The starting design was a nanobody set against a largely helical surface of the urease accessory protein UreF from Staphylococcus aureus.

Target sequence: ETYMQRNVIHDEQTFIAWLKMFLTEQLTYSDGLAMRLVYDALENNDAQKVLKIDKLLFVQNLPKETRVGAKQMGTRMVKLALELYDSEWITWYHQQMKEKHAKLNPAICFTMLGHHLGVDIETIIDYYLYQNVS

Starting binder sequence: QVQLVESGGGLVQAGGSLRLSCVVSGSLSSVIAAGWYRQAPGKQRELVAAIFSSGGTSYVDSVKGRFTISKDNAKKTVYLQMNSLKPEDTADYFCNLIFSSKGEGSVWGQGTQVTVSS

A model of the two together, with the target as the first chain:
């Protein structure tokens, strides 16, 4: 059940609380699903599916500022990861951004990093979503 | 300096086959992936097929089952076998190498034209 179903939303304070919870749940679900799909694509060497998911995540972001922020964070993650690790997937994905075939999404980058390090997908998702909520 | 030379393009009837070759001059030691891209007039260049140094391959949906990317490290050559060609496969085809993060990023060939007539 939602706050709206129980008539909890009746002033500005409760409306803002509801909105934050709604947006957090929607973002959590969308990113988690996308990360699972990316991980499966990496397991199957499906580079084209990675590019499809990259485009999907880019067009599904709500405001323009969110899309710019996601690209900036993804770029920062790729730079750090490549200084520390020699990942074929992250190198490839970064080059796709340079060639304008990808927008470079932080959820994708984080999934590639966790996959390179041998971390299971559920742990990757839990850690990523925890960082973004806090 | 790494340079790429594509060959094998041409005019072919629908249903026919072509094999594109991409000969690499220079060192392959830092290459992490090779790919074939295509660009039709007025469209953006798109990835058609990729092969990673680890051996993994990937294809755009429209060519799956018809095109095969492969490599021969001894000959420093990347191939694209194109079977069951369709008019919509008409494009300039470009070979690309991607290097490790410490390398020069990527290198492109000049392209080879494929025209598929109906």
């Amino acid at each position: 059940e939602t706050y709206m179903q129980r008539n909890v939303i009746h002033d500005e304070q409760t409306f803002i609380a509801w909105l934050k919870m709604f947006l957090t749940e929607q973002l959590t679900y969308s990113d988690g699903l996308a990360m699972r799909l990316v991980y499966d694509a990496l397991e199957n060497n499906d580079a084209q599916k990675v590019l499809k998911i990259d485009k999907l995540l880019f067009v599904q972001n709500l405001p323009k500022e969110t899309r710019v922020g996601a690209k900036q964070m993804g770029t920062r993650m790729v730079k750090l990861a490549l200084e520390l690790y020699d990942s074929e997937w992250i190198t490839w994905y970064h080059q796709q951004m340079k060639e304008k075939h990808a927008k470079l999404n932080p959820a994708i980058c984080f999934t590639m990093l966790g996959h390179h390090l041998g971390v299971d997908i559920e742990t990757i998702i839990d850690y990523y979503l925890y960082q973004n909520v806090s | 300096q790494v340079q790429l030379v594509e060959s094998g393009g041409g005019l072919v009837q629908a249903g026919g086959s072509l094999r594109l070759s991409c000969v690499v001059s220079g060192s392959l030691s830092s290459v992490i992936a090779a790919g074939w891209y295509r660009q039709a007039p007025g469209k953006q260049r798109e990835l058609v097929a990729a092969i990673f140094s680890s051996g993994g391959t990937s294809y755009v949906d429209s060519v799956k089952g018809r095109f095969t990317i492969s490599k021969d490290n001894a000959k420093k050559t990347v191939y694209l076998q194109m079977n069951s060609l369709k008019p919509e496969d008409t494009a300039d085809y470009f070979c690309n190498l991607i290097f490790s993060s410490k390398g020069e990023g990527s290198v492109w060939g000049q392209g080879t034209q494929v025209t598929v007539s109906s």

Every structure described here, and every gain, loss or neutral effect, was a computational estimate rather than a measurement. Residues are numbered sequentially along each chain, not by an antibody scheme.

The binder's CDR2 laid Phe52 against the target's Trp89 and Trp92, while Ser53 and Ser54 hydrogen-bonded to target Glu88. In CDR1, Ile32 rested on target Glu88, Thr91 and Trp92, and in CDR3, Ile98 and Ser106 met target Gln95. The framework also took part, with Tyr37 and Trp108 hydrogen-bonding to target Gln96 and Glu99, respectively.

## Trial 1: S53R and G56M

The predicted binding call for S53R with G56M was a gain. In CDR2, Arg53 replaced serine's hydrogen bond to target Glu88 with a backbone one and added a salt bridge to target Asp86. Where glycine had only grazed target Asn45, Met56 lay against both Asn45 and Trp89. Charge pairing or added nonpolar contact could have helped, and both mutations entered the parent sequence, the best design so far.

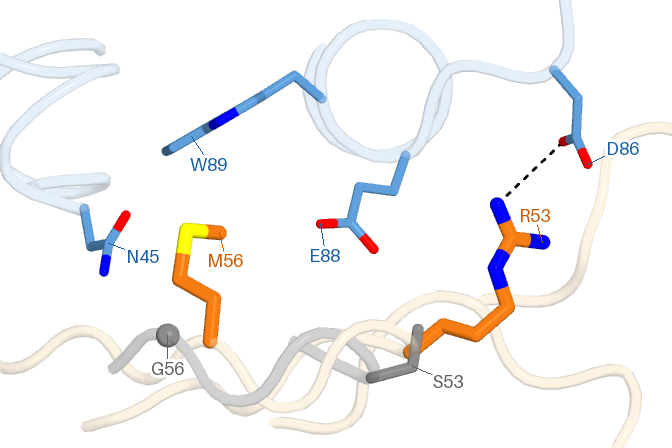
S53R and G56M beside target Asn45, Asp86, Glu88 and Trp89, with old side chains gray, new ones orange and target residues blue. These views use one predicted model apiece and draw its polar contacts as dashes; some don't hold up in repeat predictions, and the text doesn't count them.

## Trial 2: F52K and I98L

The computed verdict on F52K with I98L was much weaker binding. In the parent sequence, Phe52 covered target Glu88, Trp89 and Trp92, and Ile98 touched target Trp92 and Gln95. The variant could not be placed reliably and was dropped. A charged lysine probably suited the tryptophans poorly, though I98L may have contributed.

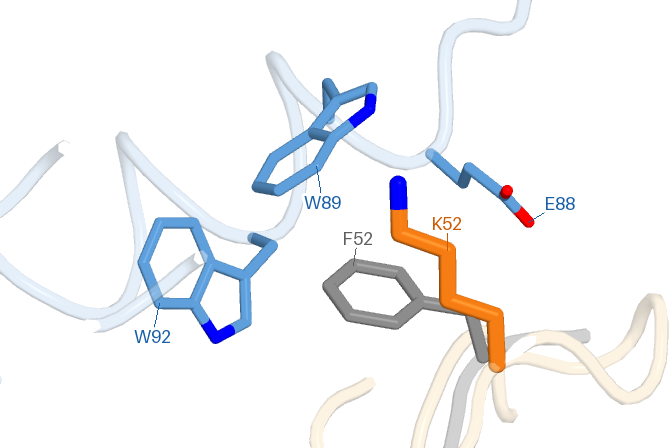
F52K, overlaid on the parent's pose, with target Glu88, Trp89 and Trp92.

## Trial 3: S106Y

With S106Y, predicted affinity diminished relative to the parent sequence. The CDR3 serine had hydrogen-bonded to target Gln95 and Glu99, whereas tyrosine merely leaned on them, suggesting that a compact hydroxyl fitted this polar pair better. A new backbone hydrogen bond from binder Asp61 to target Gln48 did not compensate, and serine stayed.

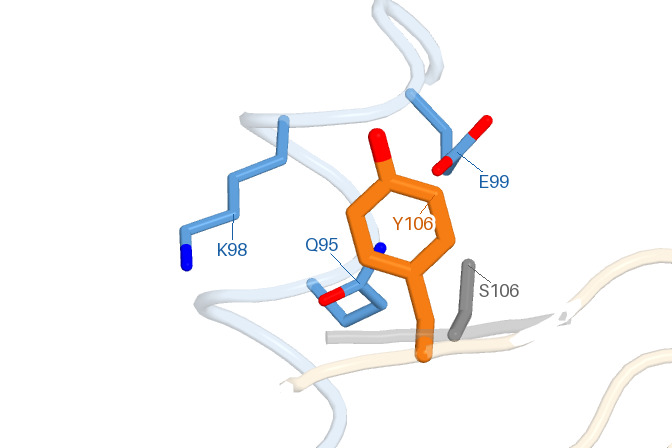
S106Y with target Gln95, Lys98 and Glu99.

## Trial 4: F52S and R53L

Due to F52S and R53L, the modelled interaction was severely undermined. The mutations removed the ring facing the target's tryptophans and the charge paired with its Asp86. No dependable binding arrangement emerged, and neither was kept. Loss of Phe52, shared with trial 2, was a plausible cause.

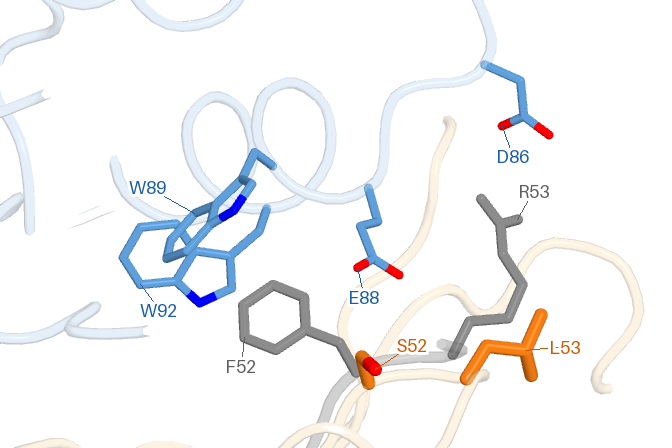
F52S and R53L, overlaid on the parent's pose, with target Asp86, Glu88, Trp89 and Trp92.

## Trial 5: S58F

Within the binder, S58F decreased the predicted affinity for the target. Ser58 in CDR2 had hydrogen-bonded to the target backbone at Asn45 and Ala47. Phenylalanine touched both residues and reached target Trp89 and Trp92, but had no hydroxyl to offer. Wider contact apparently did not repay the lost bonds, and the mutation was discarded.

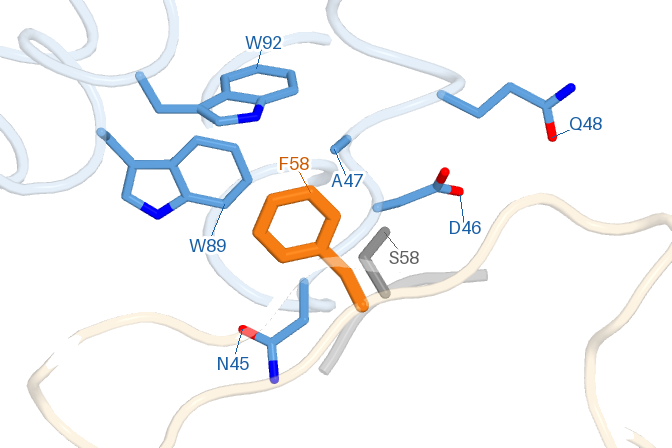
S58F with target Asn45, Ala47, Trp89 and Trp92.

## Trial 6: I32V and G105L

In a word, the prediction for I32V with G105L was neutral. The shorter Val32 preserved the CDR1 contacts with target Glu88 and Thr91. In CDR3, Gly105 had brushed target Gln95, while Leu105 found no lasting partner. Binder Ser106 lost its hydrogen bond to Gln95 at no evident net cost, and the parent sequence stood.

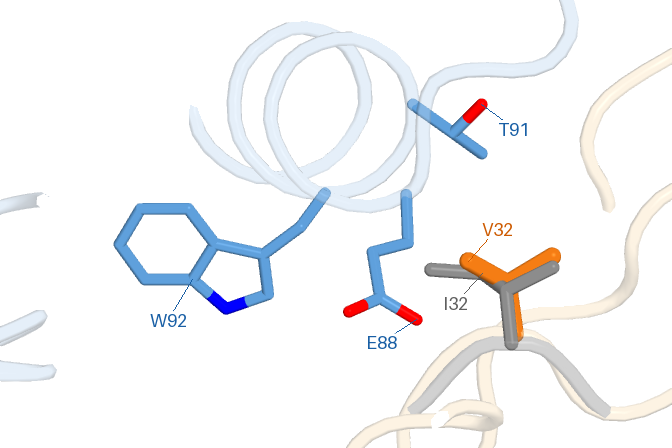
I32V with target Glu88, Thr91 and Trp92.

## Trial 7: R53Q

The computed binding call for R53Q was essentially no change. Glutamine gave up the salt bridge to target Asp86 and the backbone bond to target Glu88, which it now scarcely reached, and binder Trp108 no longer rested on target Glu99. The salt bridge thus seemed dispensable, hinting that Met56 had mattered more in trial 1. Arg53 remained in the parent sequence.

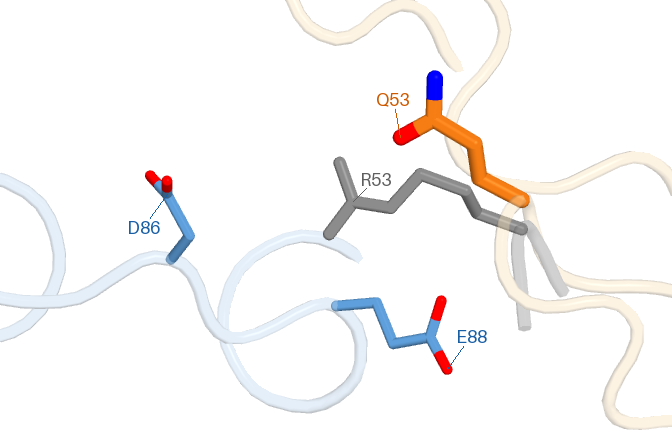
R53Q with target Asp86 and Glu88.

## Trial 8: T57I and G105Y

The verdict on T57I with G105Y was improved predicted binding. Like their predecessors, Ile57 in CDR2 only skimmed target Asn45 and Tyr105 in CDR3 only skimmed target Gln95, so direct contacts did not explain the gain. Binder Glu104, however, acquired contact with target Thr91 and a backbone hydrogen bond to target Lys98, perhaps because the loop settled differently. Both mutations were carried forward.

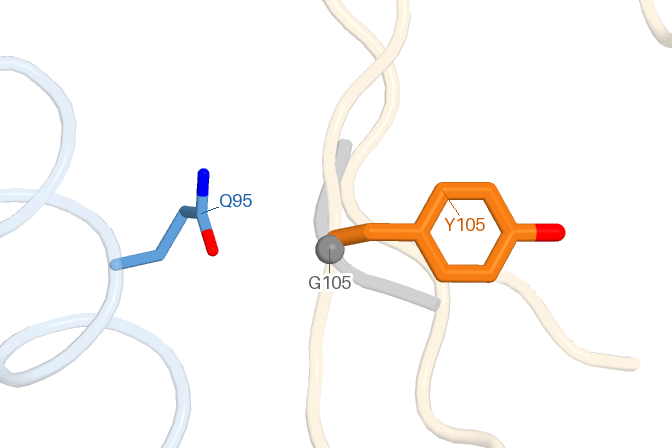
G105Y with target Gln95.

## Trial 9: S54N and S106M

With S54N and S106M, expected affinity fell far below that of the parent sequence. Asn54 kept the backbone bond to target Glu88 but lost serine's other hydrogen bond to it. Met106 lay against target Gln95 and Glu99 without bonding to either. Among other changes, binder Arg53 gained a salt bridge to target Glu88, and binder Glu104 lost one to target Lys98. The missing hydroxyl at position 106 echoed trial 3, although the mutations were not separated. Neither was retained.

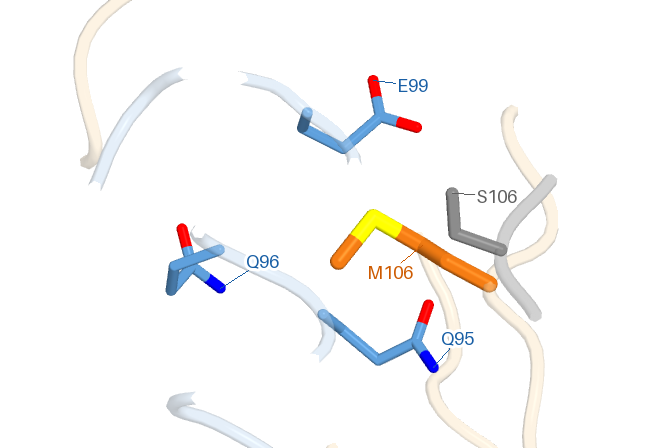
S106M with target Gln95, Gln96 and Glu99.

## Trial 10: S54E

Under S54E, the modelled interaction was largely undisturbed. Glutamate preserved the backbone bond to target Glu88, but replaced the hydroxyl's bond with a close approach of two negative charges. Its packing against Glu88, with new framework contacts from Leu47 to target Ala47 and Asp61 to target Gln48, may have offset the repulsion. The parent sequence kept serine.

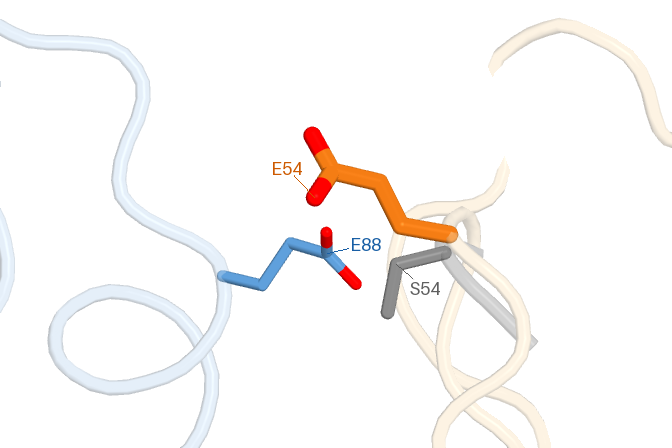
S54E with target Glu88.

## Trial 11: I32V and S54I

Together, I32V and S54I sharply decreased the binder's predicted affinity. Ile32 had touched target Thr91 and Ser54 had bonded to target Glu88, but the variant had no trustworthy placement and was set aside. Because Val32 had been tolerated in trial 6, suspicion fell on Ile54, whose branched, nonpolar side chain may have fitted poorly beside the acid.

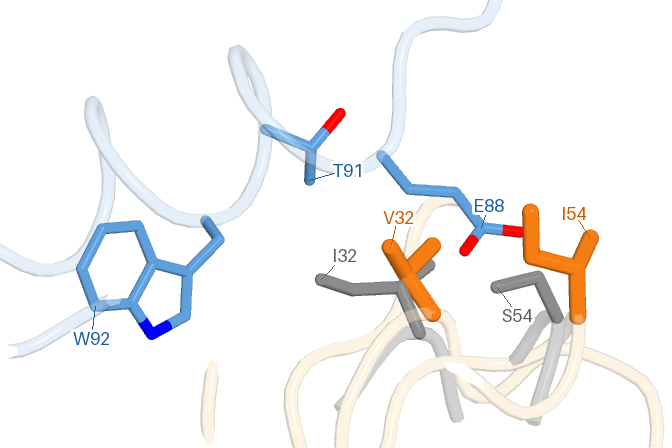
I32V and S54I with target Glu88, Thr91 and Trp92.

## Trial 12: A33V

Summed up in a word, the computed result for A33V was better. Alanine in CDR1 had hardly reached target Trp92, whereas valine settled against it, probably filling space beside the indole ring. Binder Asp61 gained a backbone bond to target Gln48, while binder Glu104 lost its contacts with target His94 and Lys98. Val33 joined the parent sequence.

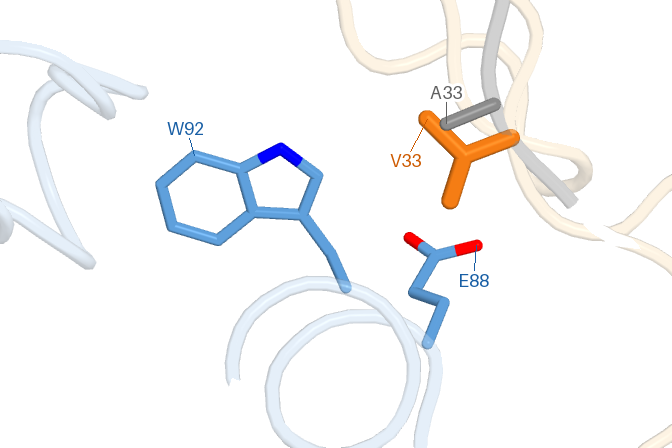
A33V with target Glu88 and Trp92.

## Trial 13: F52H and S54T

The predicted binding call for F52H with S54T was a large loss. The parent's contacts, Phe52 with the target tryptophans and Ser54 with target Glu88, could not be followed because the variant's position was uncertain. Histidine is more polar than phenylalanine, and threonine branches near the backbone as isoleucine does, so either could have been responsible. Both were rejected.

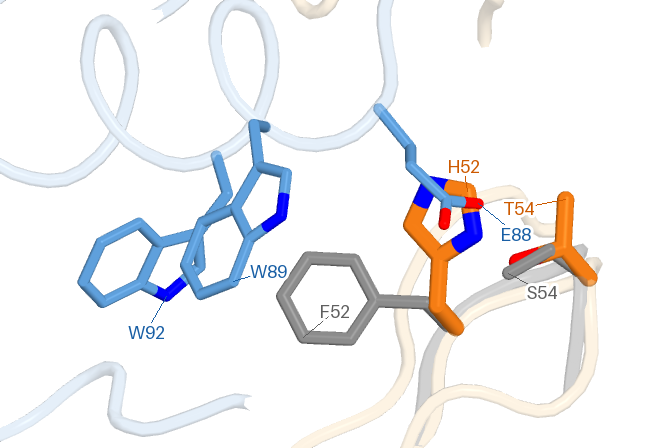
F52H and S54T, overlaid on the parent's pose, with target Glu88, Trp89 and Trp92.

## Trial 14: V33I and S101R

The verdict on V33I with S101R was that predicted binding held about steady. Ile33 kept contact with target Trp92 and added Thr91. In CDR3, where Ser101 had lacked a stable partner, Arg101 hydrogen-bonded to the target backbone at Leu82 and Glu83, touched Asp86 and made a backbone bond to Thr91. Binder Ile32, however, lost contact with target Glu88 and Thr91, and binder Arg53 lost its bond to Glu88. Gains and losses seemingly cancelled, and the parent sequence was unchanged.

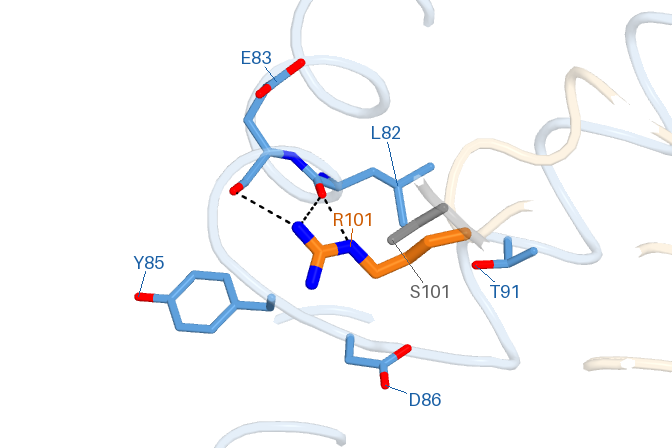
S101R with target Leu82, Glu83, Tyr85, Asp86 and Thr91.

## Trial 15: M56G and I98P

With M56G and I98P, computed affinity diminished greatly. Gly56 surrendered methionine's hold on target Trp89 and only grazed Asn45, while Pro98 met target Thr91 instead of Trp92 and Gln95. The binder shifted on the target, and its Arg45 formed a salt bridge with target Glu99. Lost packing, proline's constraint on CDR3, or both could have caused the decline, and neither mutation was adopted.

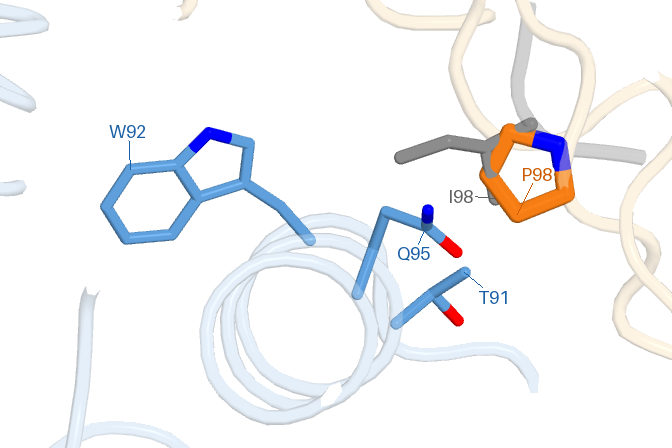
I98P with target Thr91, Trp92 and Gln95.

## The resulting design

The best design was that of trial 12, carrying A33V, S53R, G56M, T57I and G105Y. Its interface was modelled with confidence, and it was predicted to bind far better than the starting design.

Final binder sequence: QVQLVESGGGLVQAGGSLRLSCVVSGSLSSVIVAGWYRQAPGKQRELVAAIFRSGMISYVDSVKGRFTISKDNAKKTVYLQMNSLKPEDTADYFCNLIFSSKGEYSVWGQGTQVTVSS

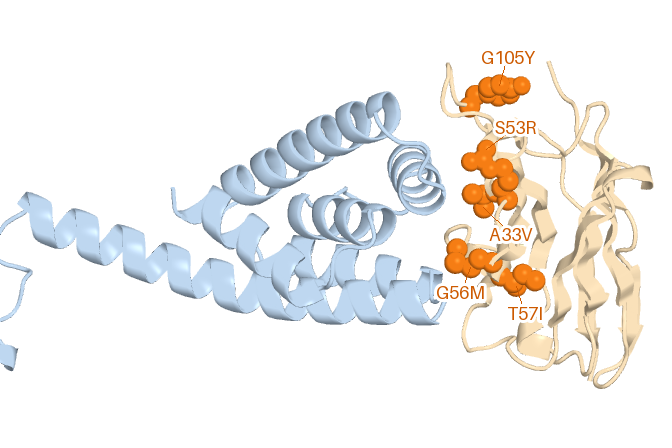
The whole final complex, with the target pale blue, the binder pale orange and side chains that differ from the start as orange spheres.

The predictions favored nonpolar cover for the target's Trp89 and Trp92, supplied by binder Val33, Phe52, Met56 and Ile98. Only valine's benefit was isolated, but every variant that replaced Phe52, Met56 or Ile98 fared far worse, always alongside a second mutation. Around this patch, they favored small hydroxyl side chains on the binder: Ser58 for the target backbone at Asn45 and Ala47, and Ser106 near target Gln95 and Glu99. Binder Ile57 and Tyr105 helped as a pair, perhaps indirectly, while position 53 did not need a positive charge.

The predictions argued against bulky replacements for binder Ser58 and Ser106 and, less certainly, against polar residues at 52, proline at 98 and side chains branched near the backbone at 54. On this surface, extra contacts alone were not enough, and the favored binder covered the tryptophans while keeping its serine hydrogen bonds nearby.